# Reading a minibinder interface on RaiA

The starting design is a helical minibinder of 79 residues, set against the ribosome-associated translation inhibitor RaiA from Alphaproteobacteria.

Target sequence: MTIPLEIHFHGLEKSDAVENRIREKFAKLERHFDRMSHCRVVVEAPHRSPQKPKVFQVKIEISVPGRQALVITQEREGTKANEDLSLAIRDAFEAAQRHVDAMAEKLSSRVKSERGRRRPKPDTQADL

Starting binder: SEEDDLETFLTLLLIAYQLFGGDPDALEAFMSGGDAPAVEEFNSPRSRRFFRRMARRNPRARRIFRRLVRAMRAARAAQ

Structure prediction before any mutation:
Amino acid sequence: MTIPLEIHFHGLEKSDAVENRIREKFAKLERHFDRMSHCRVVVEAPHRSPQKPKVFQVKIEISVPGRQALVITQEREGTKANEDLSLAIRDAFEAAQRHVDAMAEKLSSRVKSERGRRRPKPDTQADL
Amino acid sequence: SEEDDLETFLTLLLIAYQLFGGDPDALEAFMSGGDAPAVEEFNSPRSRRFFRRMARRNPRARRIFRRLVRAMRAARAAQ
Repeated sequence: MTIPLEIHFHGLEKSDAVENRIREKFAKLERHFDRMSHCRVVVEAPHRSPQKPKVFQVKIEISVPGRQALVITQEREGTKANEDLSLAIRDAFEAAQRHVDAMAEKLSSRVKSERGRRRPKPDTQADL
Repeated sequence: SEEDDLETFLTLLLIAYQLFGGDPDALEAFMSGGDAPAVEEFNSPRSRRFFRRMARRNPRARRIFRRLVRAMRAARAAQ
């Protein structure tokens, strides 16, 4: 049975090439894990603020029955929309290593904080 | 290809982490070919064979998996 895959584009035009790439990546996951009830991929255009870098965001949400959804978010700073979007899609599916690394670091940081019971003095000189 | 297999493995590892409830012993038992009855979703021969192949034949996959399990165990011990 084919697992439902939703692909959404926010703030940019749909691309058949990008959709096909996402479907190819999803098919590889489905080949090895067929207990997903739903998968949703959202591709978002860069922030429109002139003071922030252009960042494409790709969000992958994988649902398994009776469990919390897994959400993977990847951002890519872009200089050319079409080229950077293709790289952002690739990066989102390659980002699992960075997500695992970030998770391991977050877990390790929690352990250090609890053992040391010391907080670094943050710079709280926020201008009001 | 090897890069595509690594991407698939790492994505499935994140799913497995969620499904095993962050339990490093259950996750490692599954990767070693043991039973993981709390997570029937990965109990198919196809899934188990893929995970074993990656753990045996891909040093990067093995290293990343072990880093995650080590961090999970350290966090559990701190509770």

Binder helix 1 lies along a largely hydrophobic surface that includes target Leu29, Phe33, Leu70 and Ala96. Helix 4 follows the target helix from Gln97 to Val111, while helix 3 and the loop before it meet target Arg31 to Arg35.

Every structure here is modeled, and every statement about binding is a prediction from that model, not a measurement. Each trial changes the parent, meaning the best design so far, and is compared with it.

## Trial 1: Thr8→Val

With Thr8→Val in place, predicted binding rises sharply. In binder helix 1, threonine touches target Leu29, whereas valine also reaches Lys28 and His32. Replacing a hydroxyl with a methyl probably suits these close, largely nonpolar contacts. Val8 is carried forward.

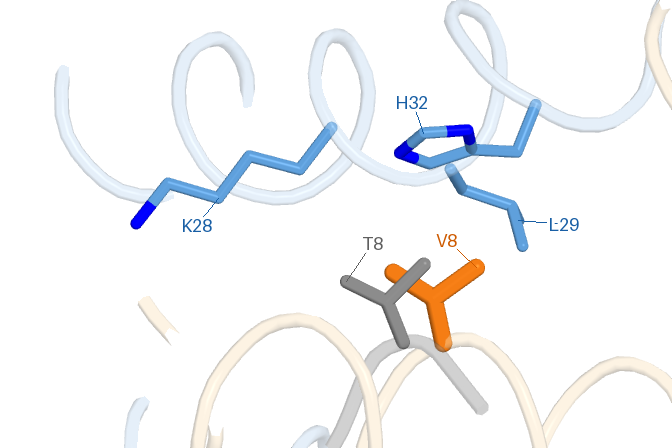
Thr8→Val beside target Lys28, Leu29 and His32, with the old side chain gray, the new one orange and target residues blue. The close-ups each come from a single predicted structure, whose polar contacts are dashed; the discussion ignores those that don't recur across predictions.

## Trial 2: Glu7→Pro

With Glu7→Pro, the target is predicted to be engaged far less well than by the parent. Binder Glu7 forms a salt bridge with target Lys25, rests on Phe93 and hydrogen-bonds to the Glu94 backbone. The variant has no reliable placement, plausibly because proline removes the charge and strains helix 1. Glu7 stays.

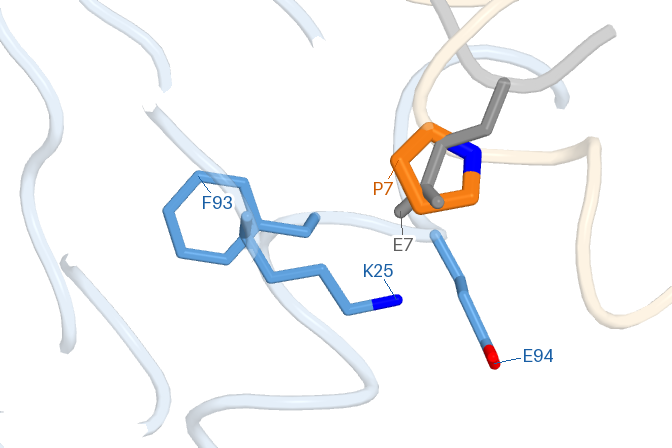
Glu7→Pro laid onto the parent's pose, with target Lys25, Phe93 and Glu94.

## Trial 3: Leu14→Tyr/Phe30→Trp

Think of Leu14→Tyr/Phe30→Trp as a predicted downgrade to binding. In binder helix 1, tyrosine keeps leucine's contact with target His99 but trades Ala96 and Val100 for Ile72 and Met103. In helix 2, tryptophan loses phenylalanine's contact with target Phe33. Either larger side chain could be responsible, and neither is kept.

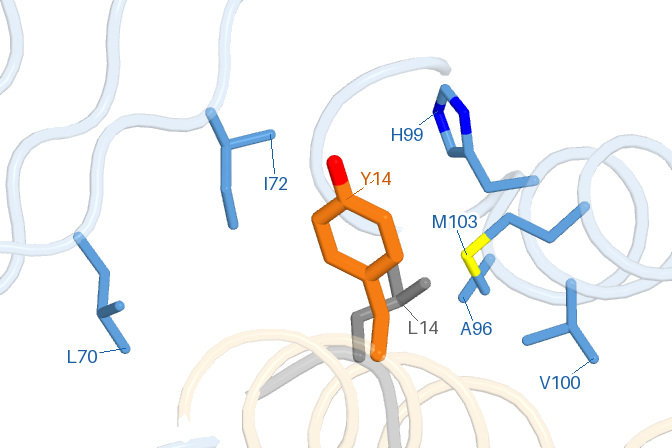
Leu14→Tyr among target Leu70, Ile72, Ala96, His99, Val100 and Met103.

## Trial 4: Arg67→Phe

The computed verdict on Arg67→Phe is greatly reduced binding. Arg67, in binder helix 4, pairs with target Asp101, and the variant cannot be placed with confidence. A hydrophobic ring probably makes a poor neighbor for that carboxylate. Arg67 stays.

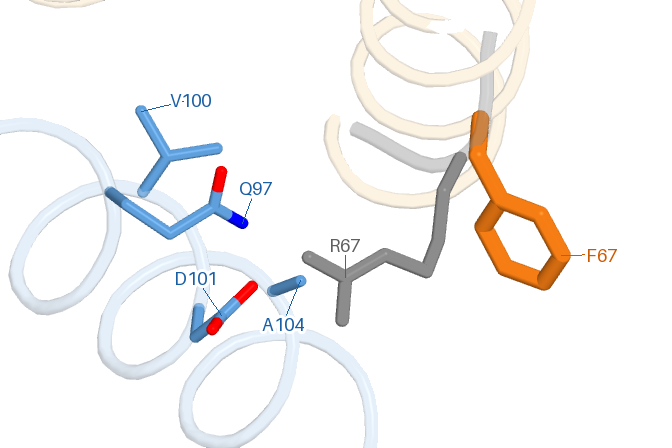
Arg67→Phe overlaid on the parent's pose, near target Gln97, Val100, Asp101 and Ala104.

## Trial 5: Thr11→Trp

With Thr11→Trp introduced, the binder's predicted affinity rises. Threonine, in binder helix 1, reaches only target Leu29. Tryptophan adds Ile60, Ile62, Leu70, Ile72, Phe93 and Ala96, along with a hydrogen bond to the Phe93 backbone. Its ring appears to fill a hydrophobic pocket between the target's helices and strands, outweighing some packing lost by helix 4. Trp11 joins the parent.

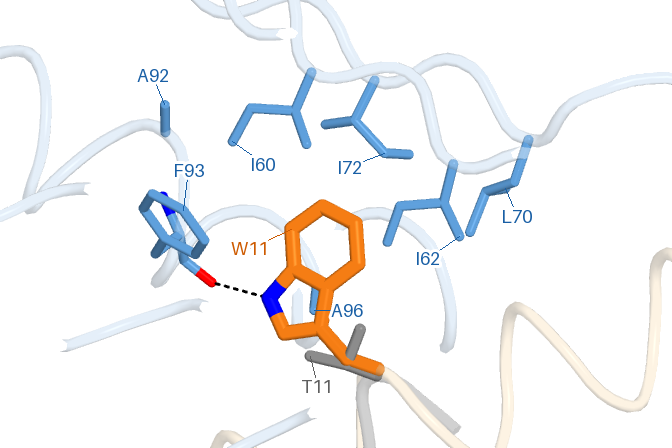
Thr11→Trp with target Ile60, Ile62, Leu70, Ile72, Ala92, Phe93 and Ala96.

## Trial 6: Ile64→Arg

Against the target, Ile64→Arg makes for an essentially unchanged binder in the prediction. In binder helix 4, isoleucine now only grazes target Gln97 and Val100, while arginine lies against Gln97 and forms a salt bridge with Asp101. Contacts lost around target His32, Phe33 and Arg35 may offset that gain. The parent stands.

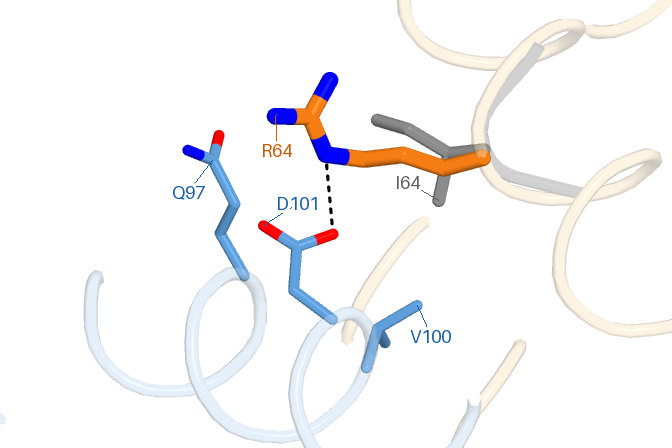
Ile64→Arg beside target Gln97, Val100 and Asp101.

## Trial 7: Tyr17→His

With Tyr17→His in place, predicted binding falls steeply. Tyr17, in binder helix 1, rests on target Met103, whereas the histidine variant finds no dependable pose. The smaller, more polar ring may be a poor substitute beside methionine. Tyr17 stays.

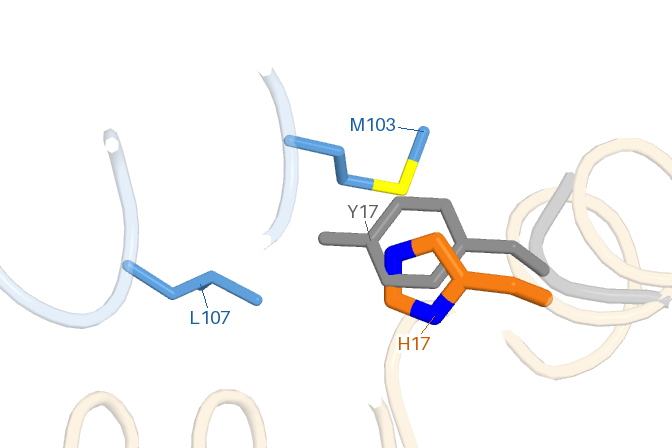
Tyr17→His laid onto the parent's pose, with target Met103 and Leu107.

## Trial 8: Trp11→Ile

With Trp11→Ile, the modeled binder engages the target less well than the parent does. Isoleucine still touches target Leu29 and Phe93 but gives up the rest of the pocket and the backbone hydrogen bond. Hydrophobic character alone seems insufficient without tryptophan's reach and ring NH. Trp11 is retained.

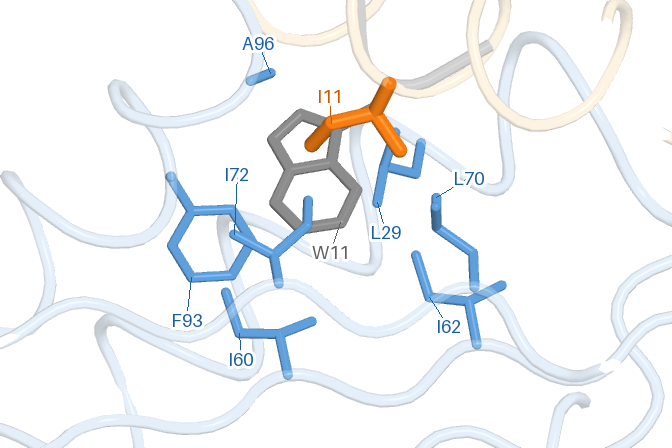
Trp11→Ile among target Leu29, Ile60, Ile62, Leu70, Ile72, Phe93 and Ala96.

## Trial 9: Leu12→Tyr

Leu12→Tyr counts as a downgrade to predicted binding. Both side chains pack from binder helix 1 onto target Phe33, but the variant loses other contacts with His32, Phe33 and Arg35. The bulkier ring may displace its neighbors. Leu12 stays.

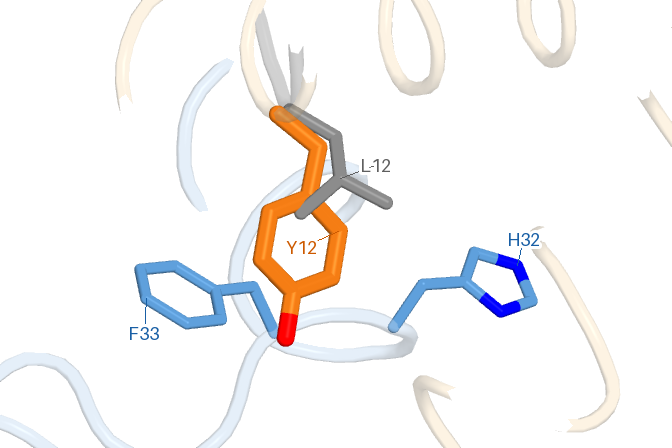
Leu12→Tyr beside target His32 and Phe33.

## Trial 10: Tyr17→Arg

The verdict on Tyr17→Arg is much weaker predicted binding. Tyrosine's packing on target Met103 gives way to an uncertain pose, as it does with histidine. A flexible, charged chain seems unable to replace this ring, and the change is dropped.

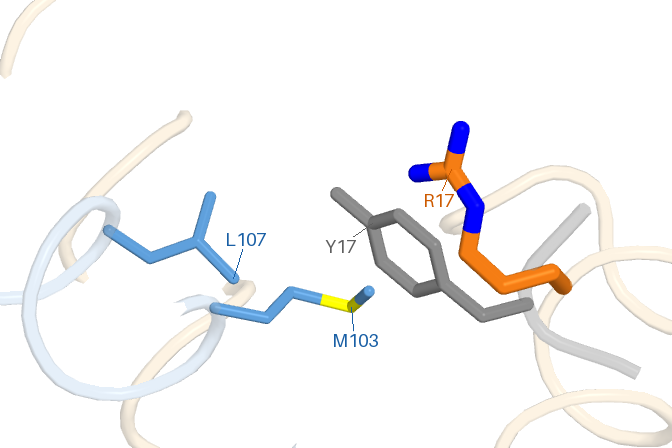
Tyr17→Arg overlaid on the parent's pose, near target Met103 and Leu107.

## Trial 11: Ser44→Ile/Arg67→Lys

With Ser44→Ile/Arg67→Lys introduced, predicted affinity holds steady. Binder loop residue 44 trades a hydrogen bond to target Asp34 for packing on Phe33 and Arg35. Lys67 loses arginine's salt bridges to target Asp101 and Glu105 and only brushes Ala104. The effects may cancel, or those bridges may matter less than having a polar side chain here. Neither change is kept.

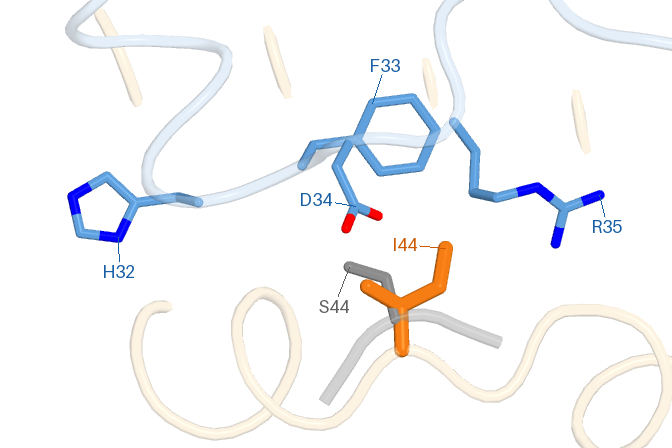
Ser44→Ile with target His32, Phe33, Asp34 and Arg35.

## Trial 12: Phe50→His

Against the target, Phe50→His makes for a worse predicted binder. Both rings reach from binder helix 3 to target His32, so the contacts do not explain the drop. The more hydrophobic ring may simply pack better. Phe50 stays.

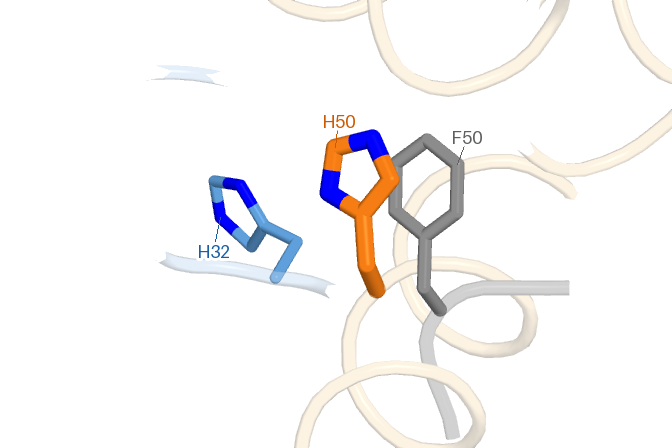
Phe50→His beside target His32.

## Trial 13: Gln18→His

With Gln18→His in place, predicted binding stays level. In binder helix 1, glutamine hydrogen-bonds to the backbone of target Ala69, and histidine to that of Gln68. Both touch Leu70, so either polar side chain seems to serve this loop. Gln18 remains.

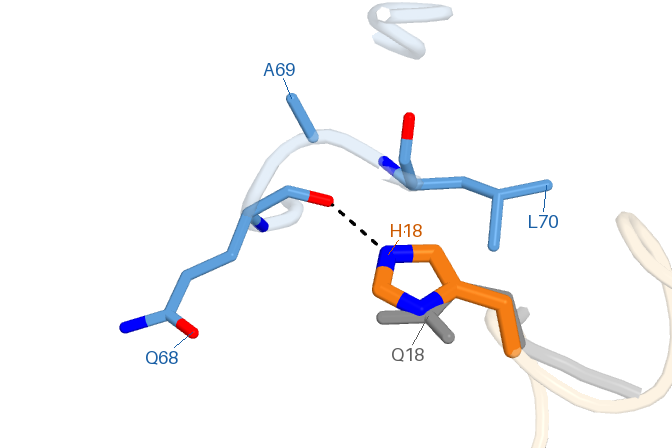
Gln18→His with target Gln68, Ala69 and Leu70.

## Trial 14: Phe51→Asn/Ile64→Arg

With Phe51→Asn/Ile64→Arg, the target is predicted to be engaged better than by the parent. Where isoleucine makes glancing contact, Arg64 packs on target Gln97 and Val100 and pairs with Asp101. Binder position 51, in helix 3, has no lasting target contact before or after.

Ile64→Arg alone is neutral on this same parent, so Asn51 appears to contribute indirectly, perhaps by altering how the binder's helices settle. Whether it would help without Arg64 is untested. Both are carried forward.

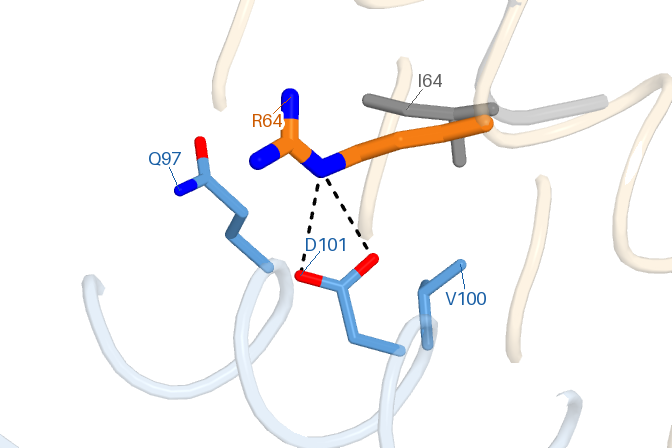
Ile64→Arg near target Gln97, Val100 and Asp101.

## Trial 15: Ser47→Thr

Think of Ser47→Thr as neutral for predicted binding. Serine, in binder helix 3, scarcely meets target His32, while threonine hydrogen-bonds to its backbone. The bond may do little more than replace one to water. Ser47 stays.

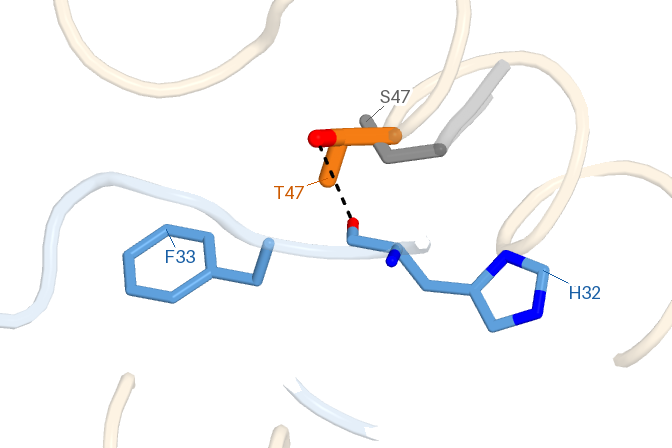
Ser47→Thr beside target His32 and Phe33.

## Trial 16: Tyr17→Phe

The computed verdict on Tyr17→Phe is sharply reduced binding. Phenylalanine keeps the contact with target Met103, but binder Gln18 loses its packing on Ala69 and Leu70. A ring alone is apparently not enough: tyrosine's hydroxyl seems to matter, although it shows no hydrogen bond to the target. Tyr17 is retained.

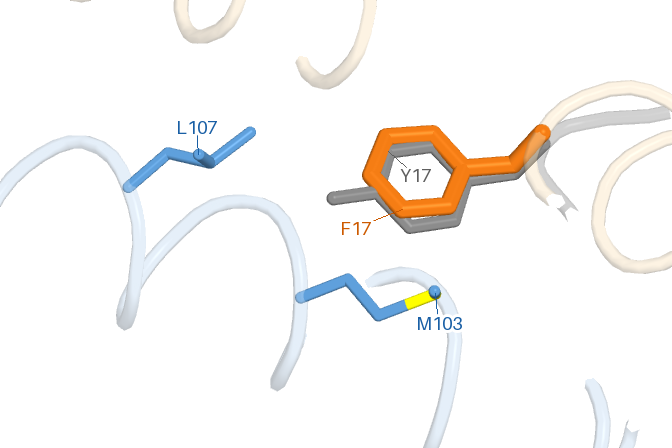
Tyr17→Phe with target Met103 and Leu107.

## Trial 17: Leu68→Lys

With Leu68→Lys introduced, predicted affinity falls sharply. Leucine, in binder helix 4, sits on target Met103 and Ala104. The variant adopts a different pose, with lysine against Phe93, which suggests that a charge is unwelcome on the original nonpolar patch. Leu68 stays.

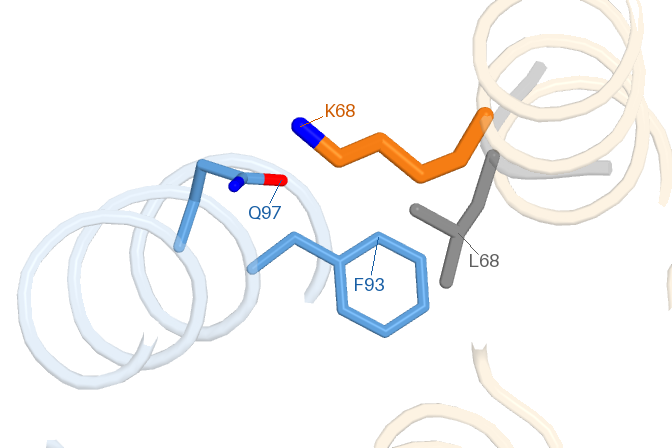
Leu68→Lys with the parent laid onto the new pose, near target Phe93 and Gln97.

## The resulting design

The best design carries Thr8→Val/Thr11→Trp/Phe51→Asn/Ile64→Arg. It is predicted to bind far better than the start, with a confidently modeled interface.

Final binder: SEEDDLEVFLWLLLIAYQLFGGDPDALEAFMSGGDAPAVEEFNSPRSRRFNRRMARRNPRARRRFRRLVRAMRAARAAQ

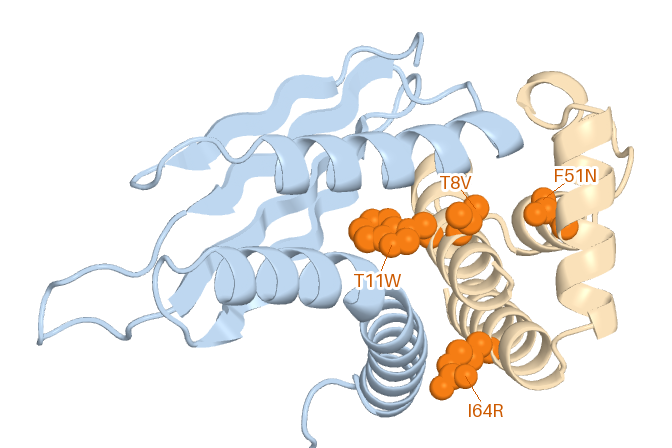
The final complex, with the target pale blue, the binder pale orange and side chains that differ from the start as orange spheres.

## What RaiA wants from a binder

The predictions favor an interface centered on binder helix 1: valine at 8 against target Lys28, Leu29 and His32, tryptophan at 11 in the pocket beside Phe93, and tyrosine specifically at 17 on Met103. Leucines at 12 and 14 complete this face.

Around it, they favor binder Glu7 opposite target Lys25, Phe50 on His32, and Leu68 on Met103 and Ala104. Basic side chains at binder positions 64 and 67 suit the area around target Asp101, although Arg64 brings a gain only in company with Asn51. Positions 18 and 47 tolerate the modest polar swaps tried.

The predictions argue against proline at 7, a smaller side chain at 11, tyrosine at 12, histidine at 50, phenylalanine at 67, lysine at 68, enlarging 14 and 30 together, and every tested replacement of Tyr17.